# A helical minibinder against a transposase

## The starting design and its interface

The starting design is a 79-residue minibinder whose two helices lie along one helix of its target, a Terrabacteria group protein annotated as "Transposase and inactivated derivatives". All structures and binding effects described here are computed, not measured.

Target sequence: MSVRKSYSPDFKTKIVLEILREEKTLAQLSSEYGVHTSQLKQWKKIALEGLPTLFTDEQRAIERMKKEYTKQSEELYAEIGRLTTQLAWLKKKCGLATEP

Starting binder sequence: SDEEAEERIIQAAQVIIPEKILSAVLSDLEELRRVLLRNPGDPDARELIAEVDDAKRKLRVAMRRADELYDMIARMLEQ

A model of the two together, with the target as the first chain:
Amino acid sequence: MSVRKSYSPDFKTKIVLEILREEKTLAQLSSEYGVHTSQLKQWKKIALEGLPTLFTDEQRAIERMKKEYTKQSEELYAEIGRLTTQLAWLKKKCGLATEP
Amino acid sequence: SDEEAEERIIQAAQVIIPEKILSAVLSDLEELRRVLLRNPGDPDARELIAEVDDAKRKLRVAMRRADELYDMIARMLEQ
Repeated sequence: MSVRKSYSPDFKTKIVLEILREEKTLAQLSSEYGVHTSQLKQWKKIALEGLPTLFTDEQRAIERMKKEYTKQSEELYAEIGRLTTQLAWLKKKCGLATEP
Repeated sequence: SDEEAEERIIQAAQVIIPEKILSAVLSDLEELRRVLLRNPGDPDARELIAEVDDAKRKLRVAMRRADELYDMIARMLEQ
């Protein structure tokens, strides 16, 4: 009541799913989780208005870009590992010891 | 949000760190090449120079891929 609390997206999602199950009233959920019913109504509204956007071609494109970035980043780190190993062997072969 | 800003910083760092490592590897490969050229008639030195040049070629490909990752982050930030 006195200070606005910051709730994680996962917490908000969990509660919205319970709201949609309609097994408990908003008052019961408010008492159970310590969240005002006005906030629960707002979270339900935001989630329901946002659900269609998850199925848009734009949202799918964003998710594909994130996956492609992760894949390319992992491949780059693997190549760096191979290059650093190759450098170490070349230094050893050349007698330019970085080792004692 | 703070979480989204933090994610973008982490993603940028994931590219900056590889670029710094790749630059250090390039510097070391150039030093090795310079040392090997002090004995240009040595067949072992010539073979090792070829191996260094092959590593430099792979390094240039990796540097280009790092640049492409940076461009991906820049495009995602424009979203």

At one end of the site, binder residues Gln11, Gln14, Leu69, Met72, Ile73 and Met76 surround target Tyr69. In the middle, the binder covers a hydrophobic stripe formed by target Leu76, Ile80, Leu83 and Leu87. Near the turn between its helices, it meets target Leu90 and Cys94, while its Asp28 and Glu51 form salt bridges with target Lys91 and Lys93, respectively. Each trial modifies the best design so far, called the incumbent.

## Along the hydrophobic stripe

In trial 1, p.Ile21Val/p.Ala66Phe/p.Ile73Ala weakens predicted binding. Binder Phe66 rests against target Leu76, which alanine only grazes, but Val21 loses a light contact with target Thr84. Ala73 still meets target Tyr69, while binder Gln11 loses its packing and backbone hydrogen bond there. Poorer coverage of the tyrosine may outweigh the new packing.

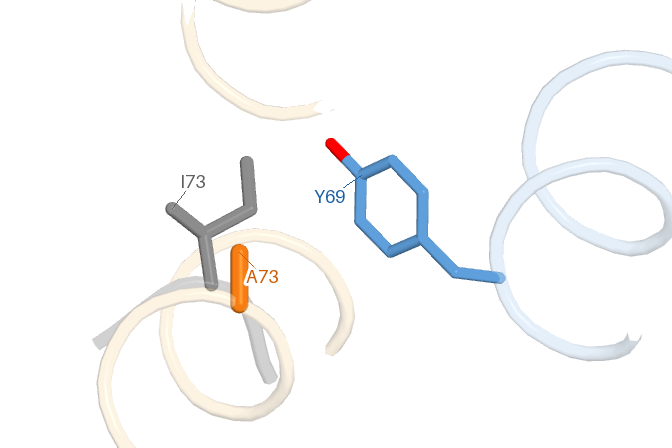
Replacement p.Ile73Ala beside target Tyr69, with the old binder overlaid on the new pose (old side chain gray, new one orange, target residues blue). Dashes in these pictures mark polar contacts in a single prediction; the discussion ignores those that don't recur across predictions.

Under p.Leu48Gln/p.Glu51Lys/p.Ala55Gly, in trial 2, predicted binding is far worse. The variant cannot be placed reliably, so only the old contacts offer clues. Binder Leu48 lies against target Lys93 and Cys94, and glutamine makes that surface polar. Lys51 turns an attraction to target Lys93 into possible repulsion, while Gly55 removes a methyl group facing target Gln86 and may loosen the helix.

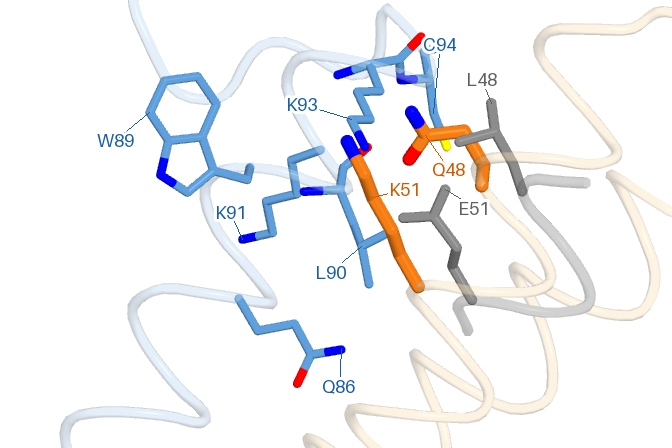
Replacements p.Leu48Gln/p.Glu51Lys, overlaid on the earlier pose near target Leu90, Lys93 and Cys94.

Introduced into the binder in trial 3, p.Ile17Val/p.Leu29Val/p.Ala66Gly severely compromises predicted affinity. Again, no dependable pose emerges. All three side chains shrink: in the incumbent, Leu29 presses on target Leu87, while Ile17 and Ala66 brush target Tyr77 and Leu76. Lost hydrophobic surface and the low helix propensity of valine and glycine could both contribute.

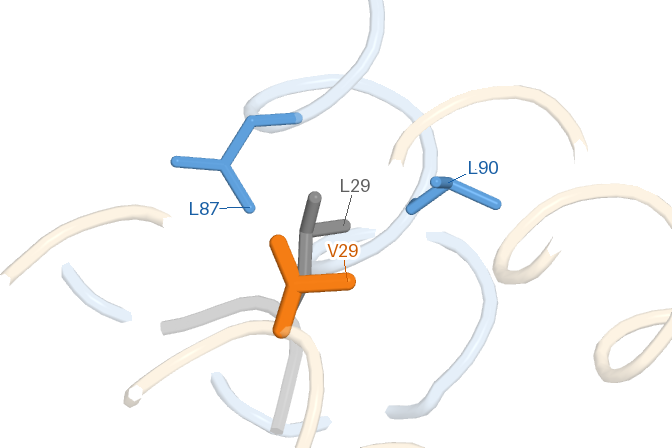
Replacement p.Leu29Val, overlaid on the earlier pose beside target Leu87 and Leu90.

With p.Leu48Gln/p.Glu51Gln/p.Met72Phe, in trial 4, the binder is expected to hold the target far less firmly. Its placement is uncertain. Neutral Gln51 cannot keep the salt bridge to target Lys93, and a rigid ring replaces flexible methionine beside target Tyr69. Gln48 is shared with trial 2, which makes it a suspect without isolating its effect.

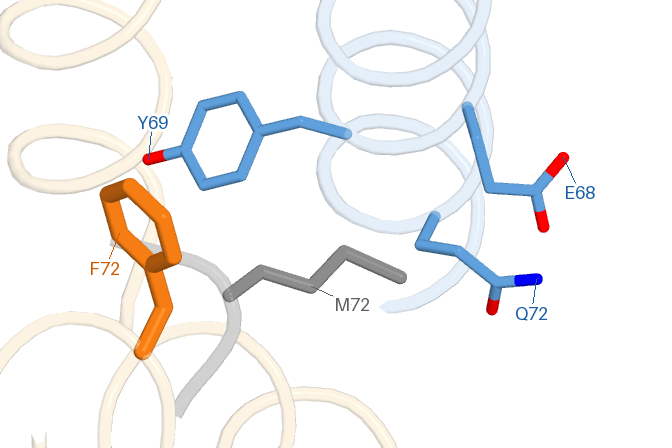
Replacement p.Met72Phe, overlaid on the earlier pose near target Glu68, Tyr69 and Gln72.

## The two ends of the site

Trial 5 tests variant p.Val25Ile/p.Met76Ile against the target: a gain in predicted affinity. Binder Ile25 keeps the contact with target Leu87 and offers more hydrophobic surface. Ile76 sits against target Met65 and Lys66, whereas methionine meets Tyr69, and binder Gln79 now reaches target Ile62. The longer footprint may explain the gain, although binder Gln11 lets go of Tyr69. Both replacements are carried forward.

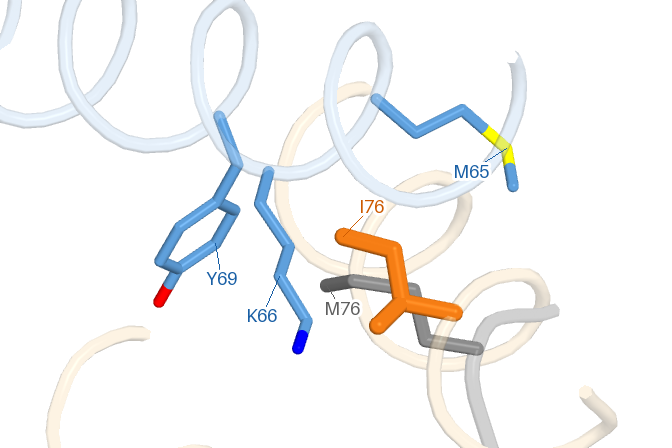
Replacement p.Met76Ile with target Met65, Lys66 and Tyr69.

In trial 6, p.Leu69Val/p.Met72Arg/p.Gln79Trp greatly weakens modelled binding. The binder's shorter Val69 no longer reaches target Ser73 or Leu76, and Arg72 retains target Glu68 but gives up Tyr69 and Gln72. Packing on target Leu87 also thins. Trp79 adds a contact with target Glu58, and binder Gln11 returns to Tyr69, but such gains apparently cannot repay the lost packing.

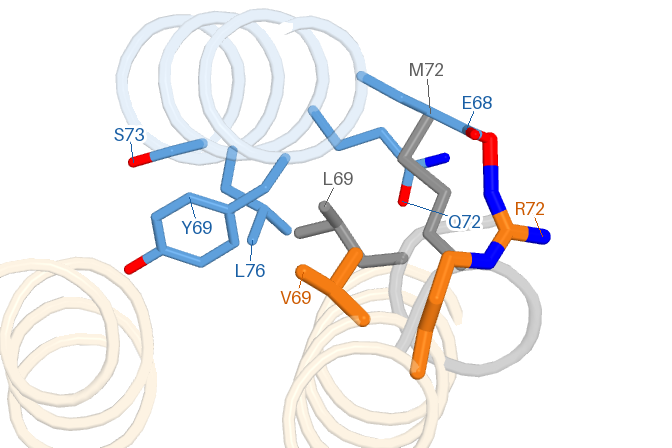
Replacements p.Leu69Val/p.Met72Arg facing target Glu68, Tyr69, Gln72, Ser73 and Leu76.

Under p.Gln14Phe/p.Leu32Tyr/p.Ala66Ile, in trial 7, computed binding is much worse. The variant has no trustworthy pose. In the incumbent, Leu32 nestles among target Leu90, Lys91, Cys94 and Leu96, where tyrosine may be too bulky. Gln14, which has a backbone hydrogen bond with target Tyr77, and Ala66 also grow, so the cause remains open.

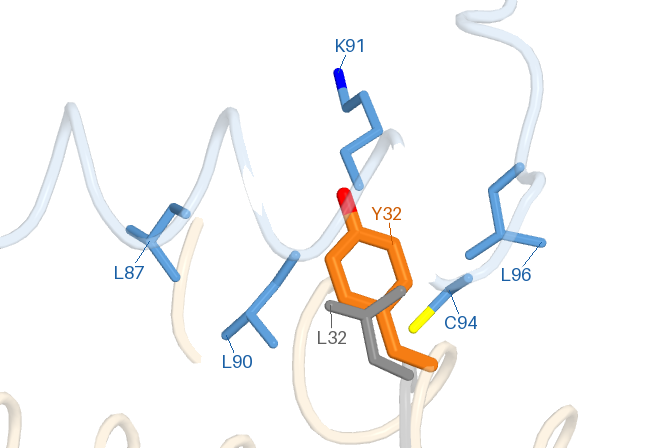
Replacement p.Leu32Tyr among target Leu87, Leu90, Lys91, Cys94 and Leu96.

## Target Tyr69 and the adjoining stripe

Introduced in trial 8, p.Arg8Trp/p.Val52Thr/p.Leu59Thr gives an improved predicted affinity. Binder Arg8 has no lasting contact, whereas Trp8 lies against target Lys66 and Tyr69. An indole ring suits both the tyrosine ring and the hydrocarbon stem of lysine. Binder Glu4 also gains a salt bridge to Lys66, and Gln11 a hydrogen bond to Tyr69. The threonines only skim target Leu90 and Leu83, so Trp8 is a plausible but unproven source of the gain. All three replacements enter the incumbent.

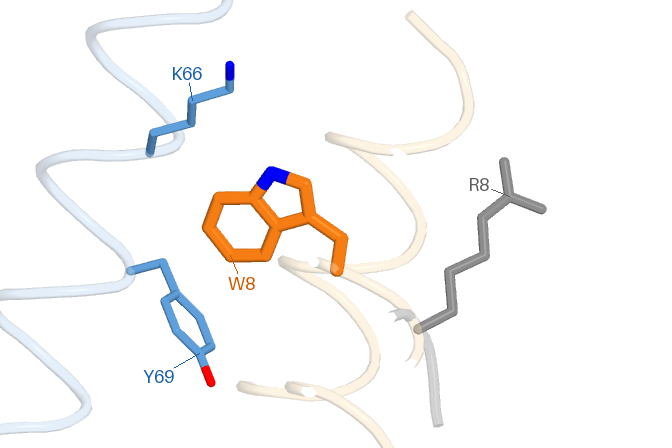
Replacement p.Arg8Trp beside target Lys66 and Tyr69.

With p.Gln11Trp/p.Ile21Tyr/p.Leu29Ile, in trial 9, the binder is predicted to hold the target less firmly. Trp11 trades glutamine's hydrogen bond to target Tyr69 for packing and a backbone hydrogen bond, and Tyr21 settles on target Ile80. However, Ile29 draws back from target Leu87, and binder Leu48 leaves target Cys94. Added aromatic bulk may not compensate for a looser fit near the turn.

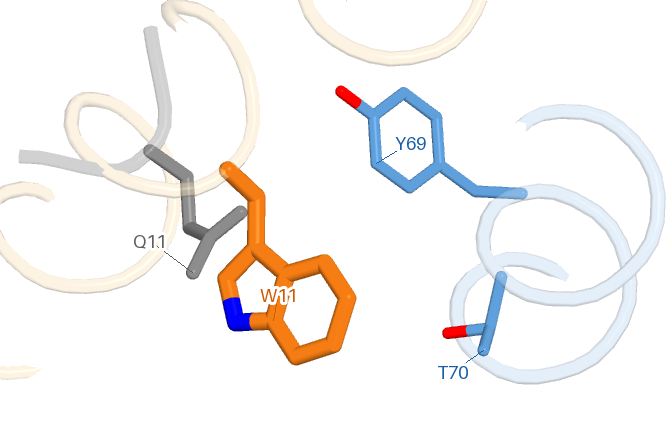
Replacement p.Gln11Trp beside target Tyr69 and Thr70.

Trial 10 sets variant p.Val15Met/p.Pro18Ala/p.Glu68Arg against the target: a gain in computed affinity. Where binder Val15 only grazes target Tyr69, the longer, flexible Met15 spans Tyr69, Leu76 and Tyr77. Ala18 makes less contact than proline but restores a backbone amide hydrogen, which may steady the first helix. Binder position 68 has no persistent contact before or after. The contributions cannot be separated, and all three replacements are kept.

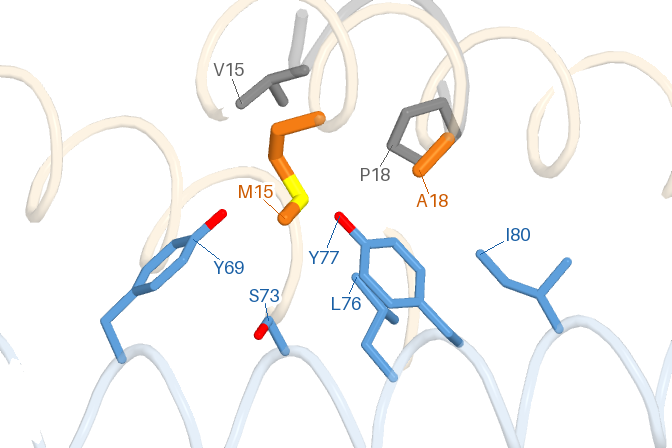
Replacements p.Val15Met/p.Pro18Ala along target Tyr69, Leu76, Tyr77 and Ile80.

## Around target Lys91 and Cys94

In trial 11, p.Asp28Phe/p.Leu36Phe/p.Thr59Ile weakens predicted binding. Binder Phe28 still lies against target Leu87 and Lys91 but cannot form aspartate's salt bridge. Phe36 keeps the contact with target Cys94, and Ile59 restores packing on target Leu83. The lost charge pair may be the main cost, though binder Met15 also slips off target Tyr69.

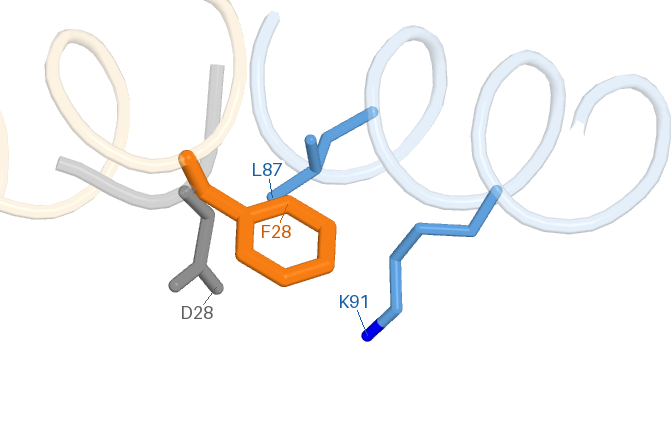
Replacement p.Asp28Phe facing target Leu87 and Lys91.

Under p.Leu32Val/p.Lys58Arg, in trial 12, modelled binding is essentially unaffected. Binder Val32 keeps target Cys94 and exchanges Leu90 for Lys91. Unlike the loosely engaged lysine, Arg58 forms a salt bridge with target Glu79, a hydrogen bond with Gln86 and packing with Leu83. Its proximity to positively charged target Arg82 may offset these gains, as may binder Met15 leaving target Tyr77. The incumbent stays.

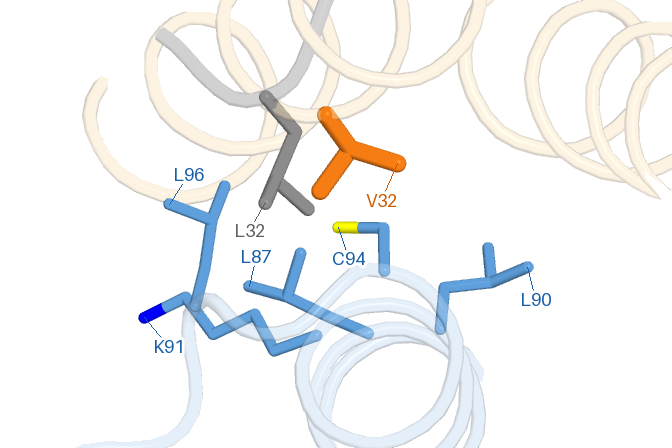
Replacement p.Leu32Val near target Leu90, Lys91 and Cys94.

Introduced in trial 13, p.Leu32Val/p.Asp42Met/p.Lys58Arg leaves predicted affinity roughly conserved. The contacts of trial 12 recur, and Met42, in the binder's loop, reaches target Cys94 where aspartate has no steady partner. Since this is the only difference between the two variants, the loop contact appears to add little. Nothing is carried forward.

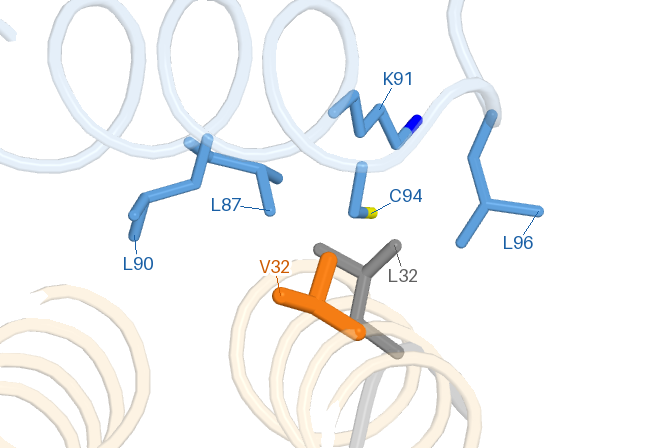
Replacement p.Leu32Val with target Leu87, Leu90, Lys91, Cys94 and Leu96.

## The flanks and core of the interface

With p.Leu37Arg/p.Glu51Ile/p.Arg65Leu, in trial 14, the binder is expected to hold the target about as firmly. Ile51 adds target Leu90 to the existing Trp89 contact, Leu65 meets target Gln72 and Leu76, and position 37 remains unengaged. The incumbent's Glu51 already lacks its original salt bridge, which may make it easier to replace. The contacts do not explain why the extra packing brings no benefit, and the incumbent is retained.

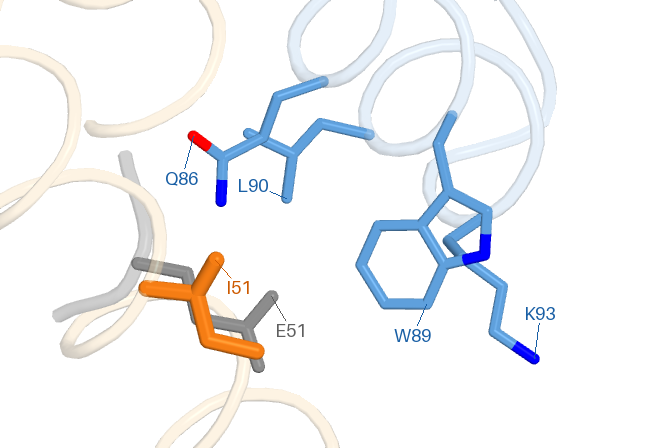
Replacement p.Glu51Ile among target Gln86, Trp89, Leu90 and Lys93.

Trial 15 tests variant p.Met15Val/p.Leu22Gln/p.Met72Gln: a loss in predicted affinity. Binder Val15 gives up the span across target Tyr69, Leu76 and Tyr77. Gln22 puts a polar amide against hydrophobic target Ile80, and binder Gln72 keeps Tyr69 but loses target Met65 and Glu68. Binder Gln11 also shifts from Tyr69 to target Thr70. Together, these changes suggest that this region needs nonpolar side chains with enough reach.

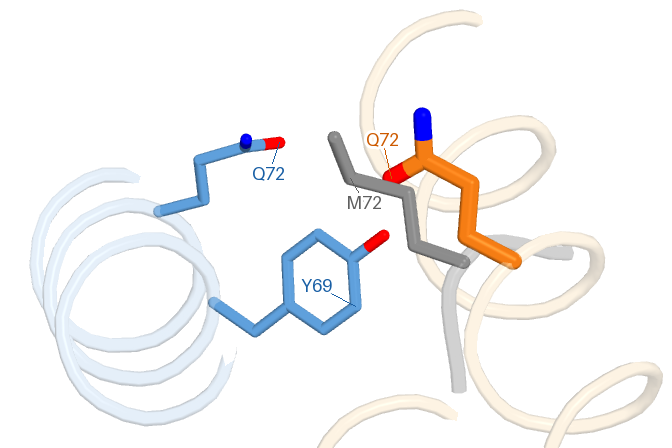
Replacement p.Met72Gln near target Tyr69 and Gln72, with the old binder overlaid on the new pose.

In trial 16, p.Asp42Met/p.Ala74Leu has no appreciable effect on predicted binding. Neither original residue steadily engages the target. Met42 only brushes target Cys94 and Leu74 finds no partner, so the interface changes little. Neither replacement is kept.

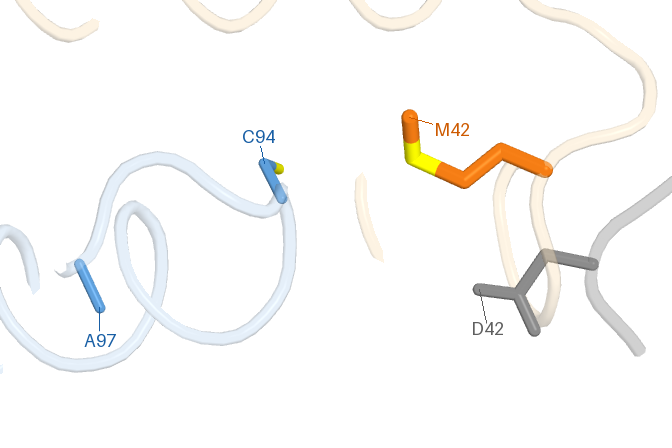
Replacement p.Asp42Met near target Cys94 and Ala97.

## The whole interface

The best design is the incumbent from trial 10, which is predicted to bind far better than the start. It carries p.Arg8Trp/p.Val15Met/p.Pro18Ala/p.Val25Ile/p.Val52Thr/p.Leu59Thr/p.Glu68Arg/p.Met76Ile.

Final binder sequence: SDEEAEEWIIQAAQMIIAEKILSAILSDLEELRRVLLRNPGDPDARELIAETDDAKRKTRVAMRRADRLYDMIARILEQ

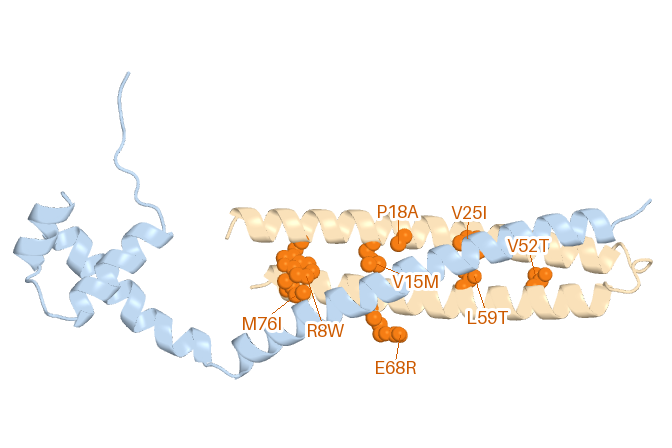
The final complex, with the target pale blue, the binder pale orange and side chains that differ from the start as orange spheres.

The predictions favor a binder that encloses target Tyr69 and extends over Met65 and Lys66. This calls for an aromatic ring at binder position 8, a hydrogen-bonding glutamine at 11, flexible methionines at 15 and 72, and branched hydrophobic residues at 69, 73 and 76. Along the stripe toward target Cys94, they favor aliphatic side chains at binder positions 22, 25, 29, 32, 36 and 48. Acidic residues at 4 and 28 pair with target Lys66 and Lys91.

The predictions disfavor shortening binder Met15, Leu29, Leu69 or Ile73, placing polar residues at 22, 48 or 72, putting aromatic rings at 28 or 32, and introducing glycine into the second helix. These preferences are inferred from grouped replacements. Extra contacts from binder positions 42, 51, 58 and 65 bring no clear predicted benefit, whereas every predicted gain includes new packing between target Ile62 and Tyr77.